# Mutations in a minibinder against a Methanopyrus kandleri CBS-domain protein

The target was a CBS-domain-containing protein from Methanopyrus kandleri.

Target sequence: MPERLYVRDYMVVGVAQVRMTDTVRDAVREMARAGVHGLAVVGLDGELVGVLEEEHIMDLVVERRGDWADILETPVEKVMNPEPAIV

Starting binder sequence: MSEEDIELLLYLIFLLLLRRRRLGRSISEVYEEAYRIMRKRFGVDISREEVFRKMDEYRRRMLRYRRRRRRRRRRRRRRRRR

Predicted complex (target, then binder):
């Protein structure tokens, strides 16, 4: 059996990620660090469970009218688009 | 609002404005819009000069990241050809 990590090899090349239990603060830090506007969201076993884009966060910011401190503490899983994980 | 929280918000606004960038808008017009959003929409007490400085840093950081990605991909292709 090949030893290669398929998803991790792609992640190293160009896809930043966060865990579903991380906060929005963690996600924006990672976006800034990697210079990206979207992140793969992984579950406890490393599986892809969704995608988080800056758009999802900004929609929440607009909806909650500047409650940025509370938004920063929101778990990623509550903000992410779970569609890649839902088929 | 802490200084880090302000920076994270500004970075998110930077990403939003780059994604929605329209034809013909200069980089300084984008920075001016970011300043207006920070001041008027979010009530953040931040100077225009500070916003411009941070936005330019974010832009340079993004360009450095993209250059490193291109160089790594080119090295991998060259290794495979050998």
């Amino acid at each position: 059996m090949p030893e290669r990590l398929y998803v991790r090899d792609y992640m190293v090349v160009g896809v930043a990620q966060v865990r579903m239990t991380d906060t929005v603060r963690d996600a924006v830090r990672e976006m800034a660090r990697a210079g990206v506007h979207g992140l793969a969201v992984v579950g406890l076993d490393g599986e892809l469970v969704g995608v988080l884009e800056e758009e999802h966060i900004m929609d929440l910011v607009v909806e909650r009218r500047g409650d940025w401190a509370d938004i920063l503490e929101t778990p990623v899983e509550k903000v992410m688009n779970p569609e890649p994980a839902i088929v | 609002m802490s200084e880090e929280d302000i920076e994270l918000l500004l970075y998110l606004i930077f990403l939003l404005l780059l994604r929605r960038r329209r034809l013909g808008r200069s980089i300084s017009e984008v920075y001016e819009e970011a300043y207006r959003i920070m001041r008027k929409r979010f009530g953040v007490d931040i100077s225009r000069e500070e916003v411009f400085r941070k936005m330019d840093e974010y832009r340079r950081r993004m360009l450095r990241y993209r250059r490193r990605r291109r160089r790594r991909r080119r090295r991998r292709r060259r290794r495979r050809r050998r």

Every structure and effect described here came from computational prediction, and none was measured.

## Step 1: R75G

With R75G, predicted affinity was about the same as for the starting design, which remained the baseline. Arg75, in the binder's third helix, had no persistent contact with the target, and neither did the glycine. Removing a long, charged side chain there appeared to cost the interface nothing.

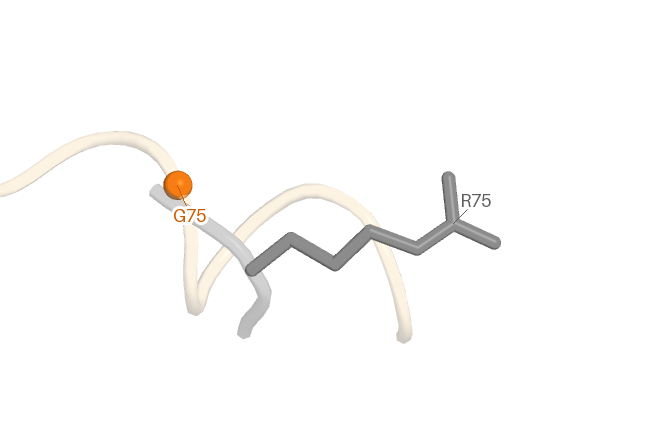
R75G, with the old binder laid onto the new pose and no target residue near enough to draw; close-ups show the old side chain in gray, the new one in orange and target residues in blue. Each close-up shows one of several predicted models, with close polar atoms joined by dashes; the discussion ignores those that don't recur across predictions.

## Step 2: R76E

R76E performed on a par with the baseline in silico and was not kept. Arg76, also in the third helix, only grazed the target's Val12 and Val13, and the glutamate made no lasting contact. The tolerance of a charge reversal suggested that this position contributed little.

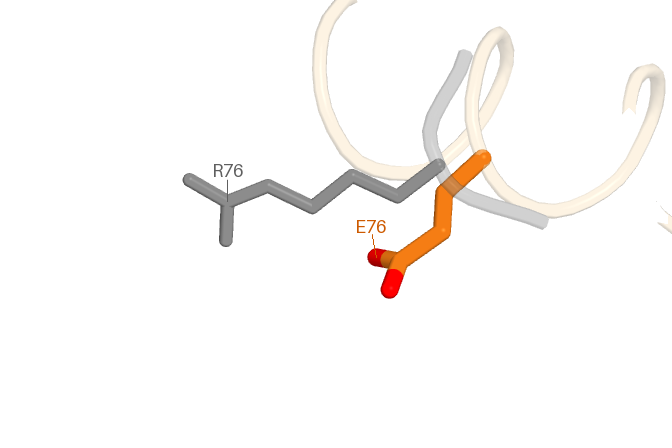
R76E, with the old binder laid onto the new pose and no target residue within drawing range.

## Step 3: F42L

F42L made the design a poorer predicted binder and was dropped. Phe42, in the binder's second helix, had rested against the target's Val61 and Gly66. The leucine variant could not be placed with confidence, so its contacts were uncertain. A plausible reading was that the broad aromatic ring covered this patch in a way that a smaller hydrophobic side chain could not.

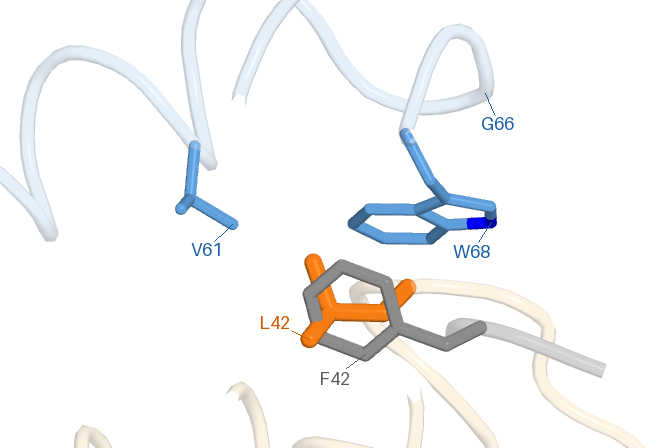
F42L beside target residues Val61, Gly66 and Trp68.

## Step 4: R41K

R41K left predicted affinity essentially unchanged, and the baseline stood. Arg41, in the second helix, had only brushed the target's Val62, while the lysine had no consistent contact. Elsewhere, the binder's Arg72 gained a hydrogen bond to the backbone of target Val12, and its Arg19 stopped packing against target Glu54. These shifts were either minor or offset one another.

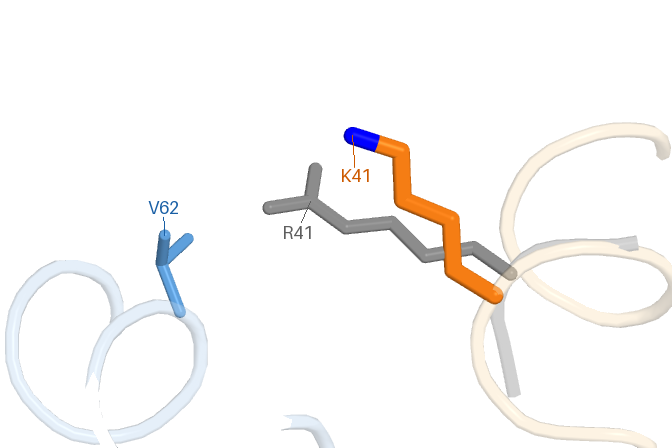
R41K near target residue Val62.

## Step 5: Y65H

The Y65H variant was about as good a predicted binder as the baseline and was not carried forward. Tyr65, in the third helix, had lain against the target's Ala34 and Val36. Histidine kept the Ala34 contact, touched Gly35 in place of Val36, and hydrogen-bonded to the backbone of target Arg33. The smaller, more polar ring seemed to exchange one set of contacts for another of similar value.

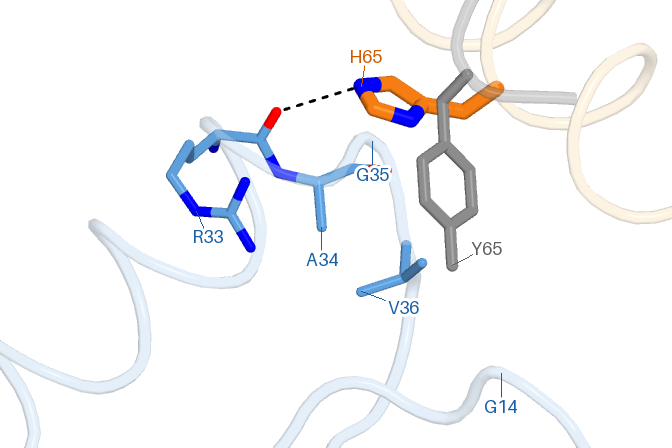
Y65H with target residues Arg33, Ala34, Gly35 and Val36.

## Step 6: D5E

D5E outperformed the starting design in silico and became the baseline. In the binder's first helix, Asp5 had formed a salt bridge with the target's Arg25, made a backbone hydrogen bond with Trp68 and packed against Leu72. Glutamate preserved all of this, and the neighboring binder residue Glu4 gained its own salt bridge to Arg25. The extra methylene may have allowed the acidic side chains to settle more comfortably around that arginine, although the contacts at position 5 alone did not explain the gain.

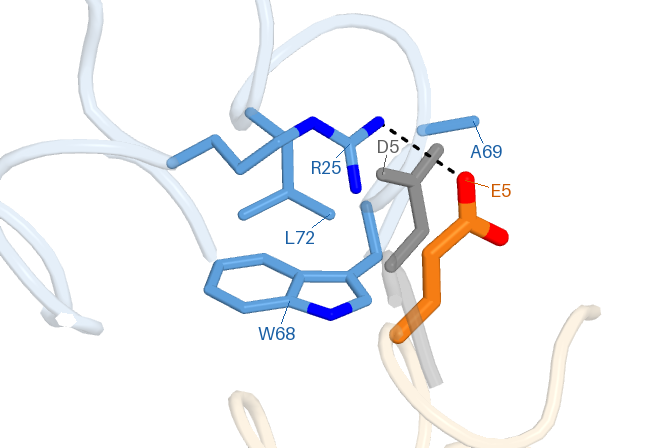
D5E with target residues Arg25, Trp68, Ala69 and Leu72.

## Step 7: R19Y

Predicted affinity was far lower with R19Y, which was discarded. Arg19, further along the first helix, had formed salt bridges with the target's Glu54 and Glu55 and packed against Glu55. Tyrosine gave these up and leaned on target His37 instead. The binder's Tyr11 also lost a hydrogen bond to the backbone of target Val36.

New contacts from binder Arg20 to target Glu55 and from binder Leu8 to target Leu72 did not compensate. The acidic patch appeared to need a positive charge delivered from position 19 itself.

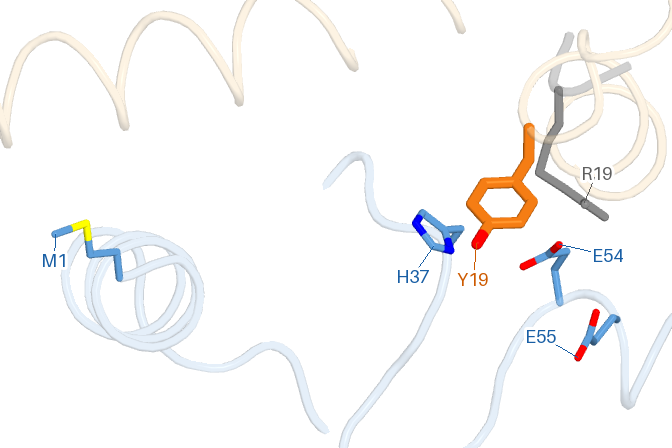
R19Y with target residues His37, Glu54 and Glu55.

## Step 8: R19K

R19K underperformed the baseline in silico, so Arg19 stayed. Lysine retained the salt bridges to the target's Glu54 and Glu55 but lost the packing against Glu55. Its penalty was milder than that of tyrosine, which suggested that charge supplied part of what this site needed. Arginine's flat guanidinium group, with more surface and more hydrogen-bond donors, probably supplied the rest.

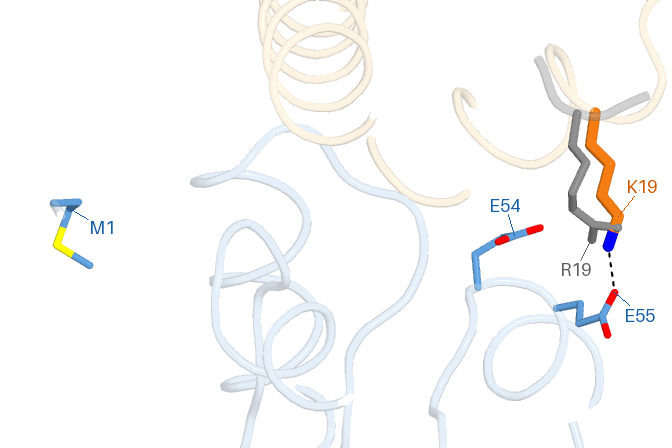
R19K with target residues Glu54 and Glu55.

## Step 9: Y11N

Y11N produced a much poorer predicted binder and was set aside. Tyr11, in the first helix, had packed against the target's Met31 and Ala32 while hydrogen-bonding to the backbones of Met31 and Val36. With asparagine, the modelled placement of the binder was unreliable. Asparagine can form hydrogen bonds too, but it probably lacked both the reach to find those backbone groups and the ring surface to cover the adjacent residues.

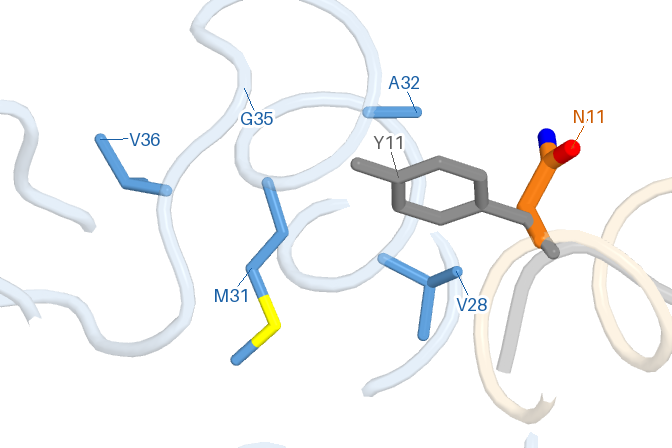
Y11N with target residues Met31, Ala32, Gly35 and Val36.

## Step 10: L8F

The L8F variant underperformed the baseline by a wide margin in silico and was not kept. Leu8, in the first helix, had sat against the target's Val28 and Arg29. Phenylalanine kept Val28 but touched Trp68 and Leu72 in place of Arg29, and the binder shifted on the target.

Binder Glu5 gained packing against Trp68 but lost its salt bridge to target Arg25, and binder Tyr11 lost its hydrogen bonds to the Met31 and Val36 backbones. The ring was probably too bulky for the site, pushing the helix away from its polar partners.

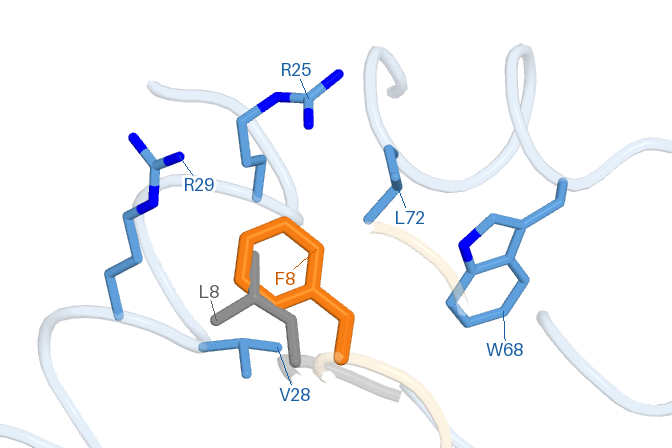
L8F with target residues Arg25, Val28, Arg29, Trp68 and Leu72.

## Step 11: L15H

L15H lowered predicted affinity, and the baseline kept its leucine. Leu15, in the first helix, had packed against the target's His37 and Glu54. Histidine maintained that packing and added hydrogen bonds to the same residues, so the contacts gave no obvious reason for the decline. One possibility was that the new bonds did not repay the cost of taking a polar ring out of water.

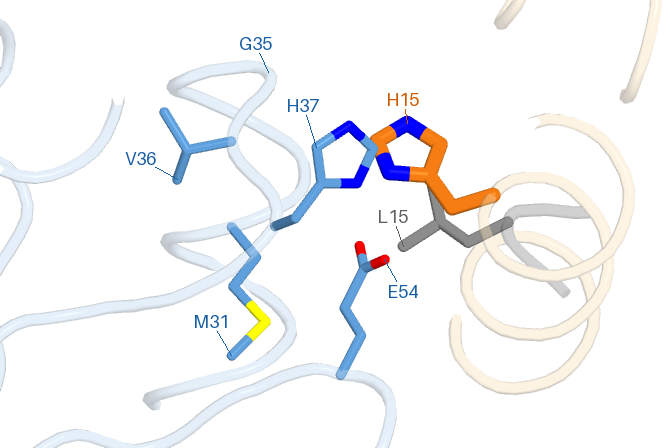
L15H with target residues Met31, Val36, His37 and Glu54.

## Step 12: L16R

With L16R the design became a better predicted binder, and this version, carrying D5E/L16R, took over as the baseline. Leu16, in the first helix, had made only glancing contact with the target's Glu54 and Met58. Arginine packed against both and formed salt bridges with Glu54 and Asp59. It seemed well matched to this mixed surface, with an aliphatic stem for the methionine and a charged tip for the carboxylates.

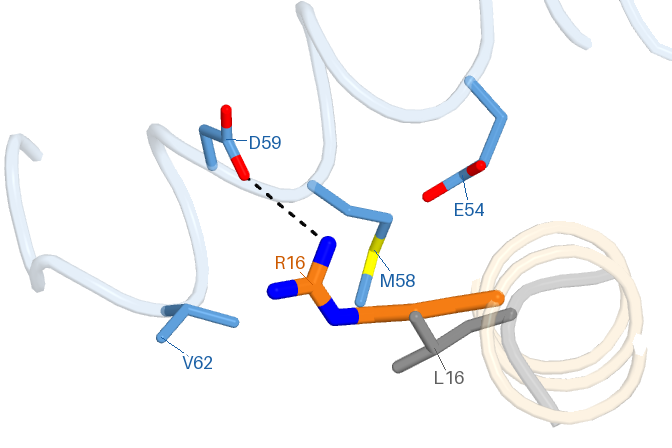
L16R with target residues Glu54, Met58, Asp59 and Val62.

## Step 13: R16H

Predicted affinity fell with R16H, so Arg16 was retained. Histidine still lay against the target's Met58, but the packing on Glu54 and the salt bridges to Glu54 and Asp59 disappeared. Binder Leu12 also lost contact with target Val28, while binder Arg19 gained packing on Glu54. Histidine, like leucine, is shorter than arginine and is usually uncharged, which supported the inference that this position benefited from both reach and positive charge.

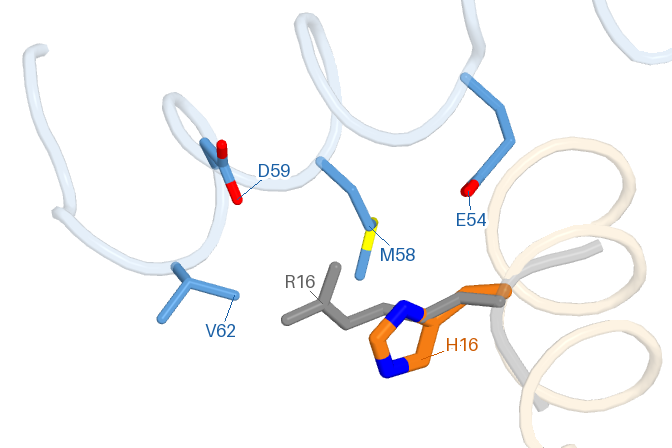
R16H with target residues Glu54, Met58, Asp59 and Val62.

## Step 14: M62Q

M62Q underperformed in silico and left the baseline as it was. Met62, in the binder's third helix, had rested on Gly35 in a target loop. Glutamine replaced this packing with a hydrogen bond to the Gly35 backbone. Glycine has no side chain and so allows close approach, and nonpolar cover may have been worth more there than a hydrogen bond competing with water.

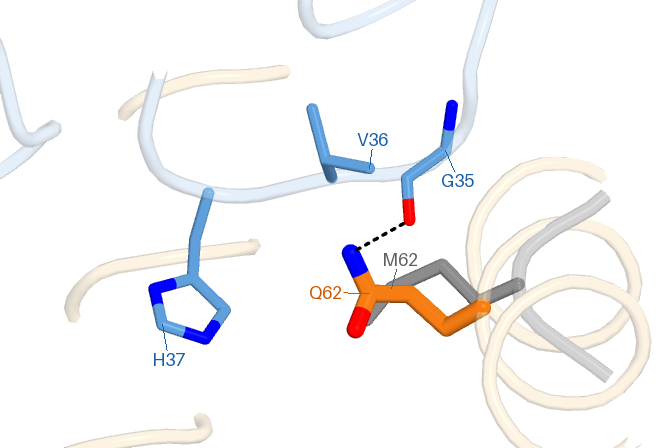
M62Q with target residues Gly35, Val36 and His37.

## Step 15: M62V

Predicted affinity was higher with M62V, which joined D5E/L16R in the baseline. The binder's new valine packed against the target's Gly35 just as methionine had, so the contacts did not account for the improvement. A compact, less flexible side chain may have provided the same nonpolar cover with less loss of freedom. That reading also fitted the result for glutamine, which is both flexible and polar.

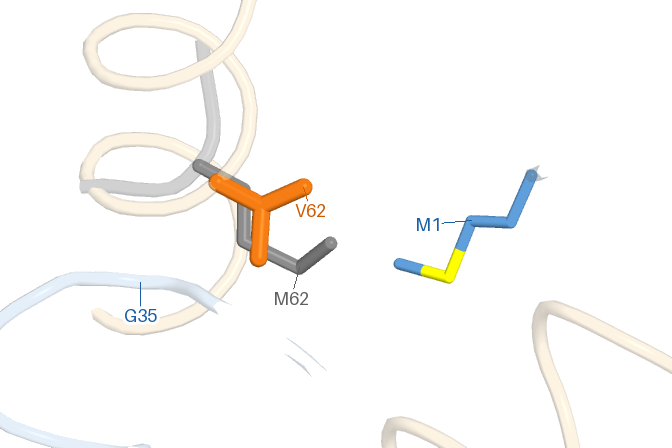
M62V with target residues Met1 and Gly35.

## Step 16: Y65S

Y65S neither outperformed nor underperformed the baseline appreciably in silico, and it was not adopted. In this baseline the binder's Tyr65 lay against the target's Val36, whereas serine touched Gly35. Together with the earlier histidine result, this suggested that position 65 could meet the loop in several ways and did not require an aromatic ring.

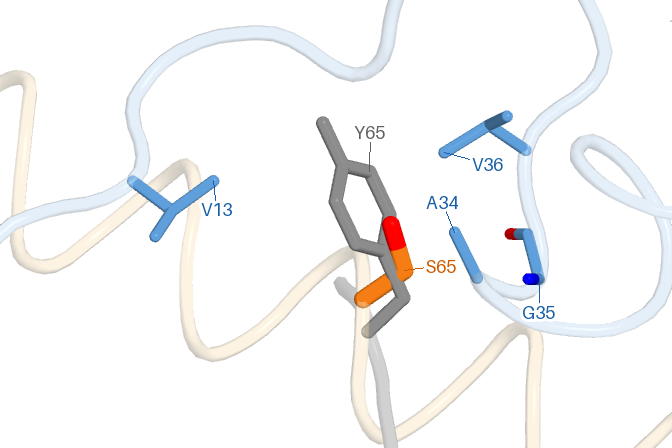
Y65S with target residues Val13, Ala34, Gly35 and Val36.

## The final design and what the target favors

The best design carried D5E/L16R/M62V. It was a far better predicted binder than the starting design, and its interface was modelled with confidence.

Final binder sequence: MSEEEIELLLYLIFLRLLRRRRLGRSISEVYEEAYRIMRKRFGVDISREEVFRKMDEYRRRVLRYRRRRRRRRRRRRRRRRR

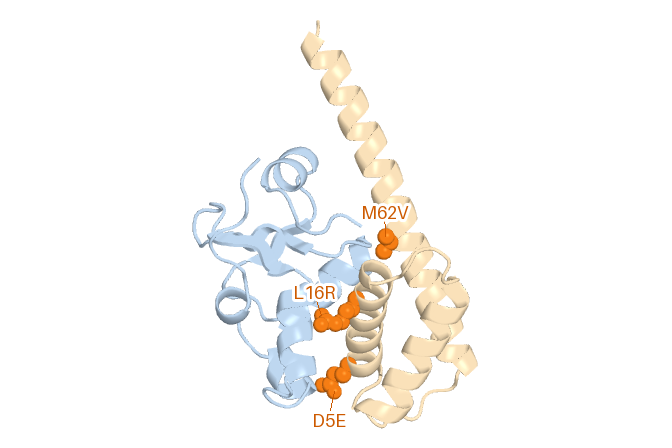
The whole final complex, with the target in pale blue, the binder in pale orange and the side chains that differed from the start as orange spheres.

The binder's first helix carried most of the interface. At its center, the predictions favored Leu8 against target Val28 and Arg29, Leu15 against His37 and Glu54, and Tyr11, which combined packing with hydrogen bonds to the target backbone at Met31 and Val36. Binder Leu9 lay on target Trp68, and Leu12 on Val28, Glu54, Ile57, Met58 and Trp68, although neither leucine was varied.

Around this center, the predictions favored long side chains of complementary charge. At one end, binder Glu4 and Glu5 faced target Arg25, with Glu4 also reaching Arg29. At the other, binder Arg16 and Arg19 met the acidic patch of Glu54, Glu55 and Asp59.

Beyond the first helix, the models preferred an aromatic ring at binder position 42, against target Val61, and a compact hydrophobic residue at position 62, over Gly35. Binder positions 41, 65, 75 and 76 tolerated the substitutions tried without benefiting from them.

The predictions argued against extra bulk at binder position 8, smaller side chains at 11 and 42, and replacing the arginines at 16 or 19, even with lysine at 19. They also disfavored exchanging nonpolar side chains for polar ones at 15 and 62, where new hydrogen bonds came with lower predicted affinity.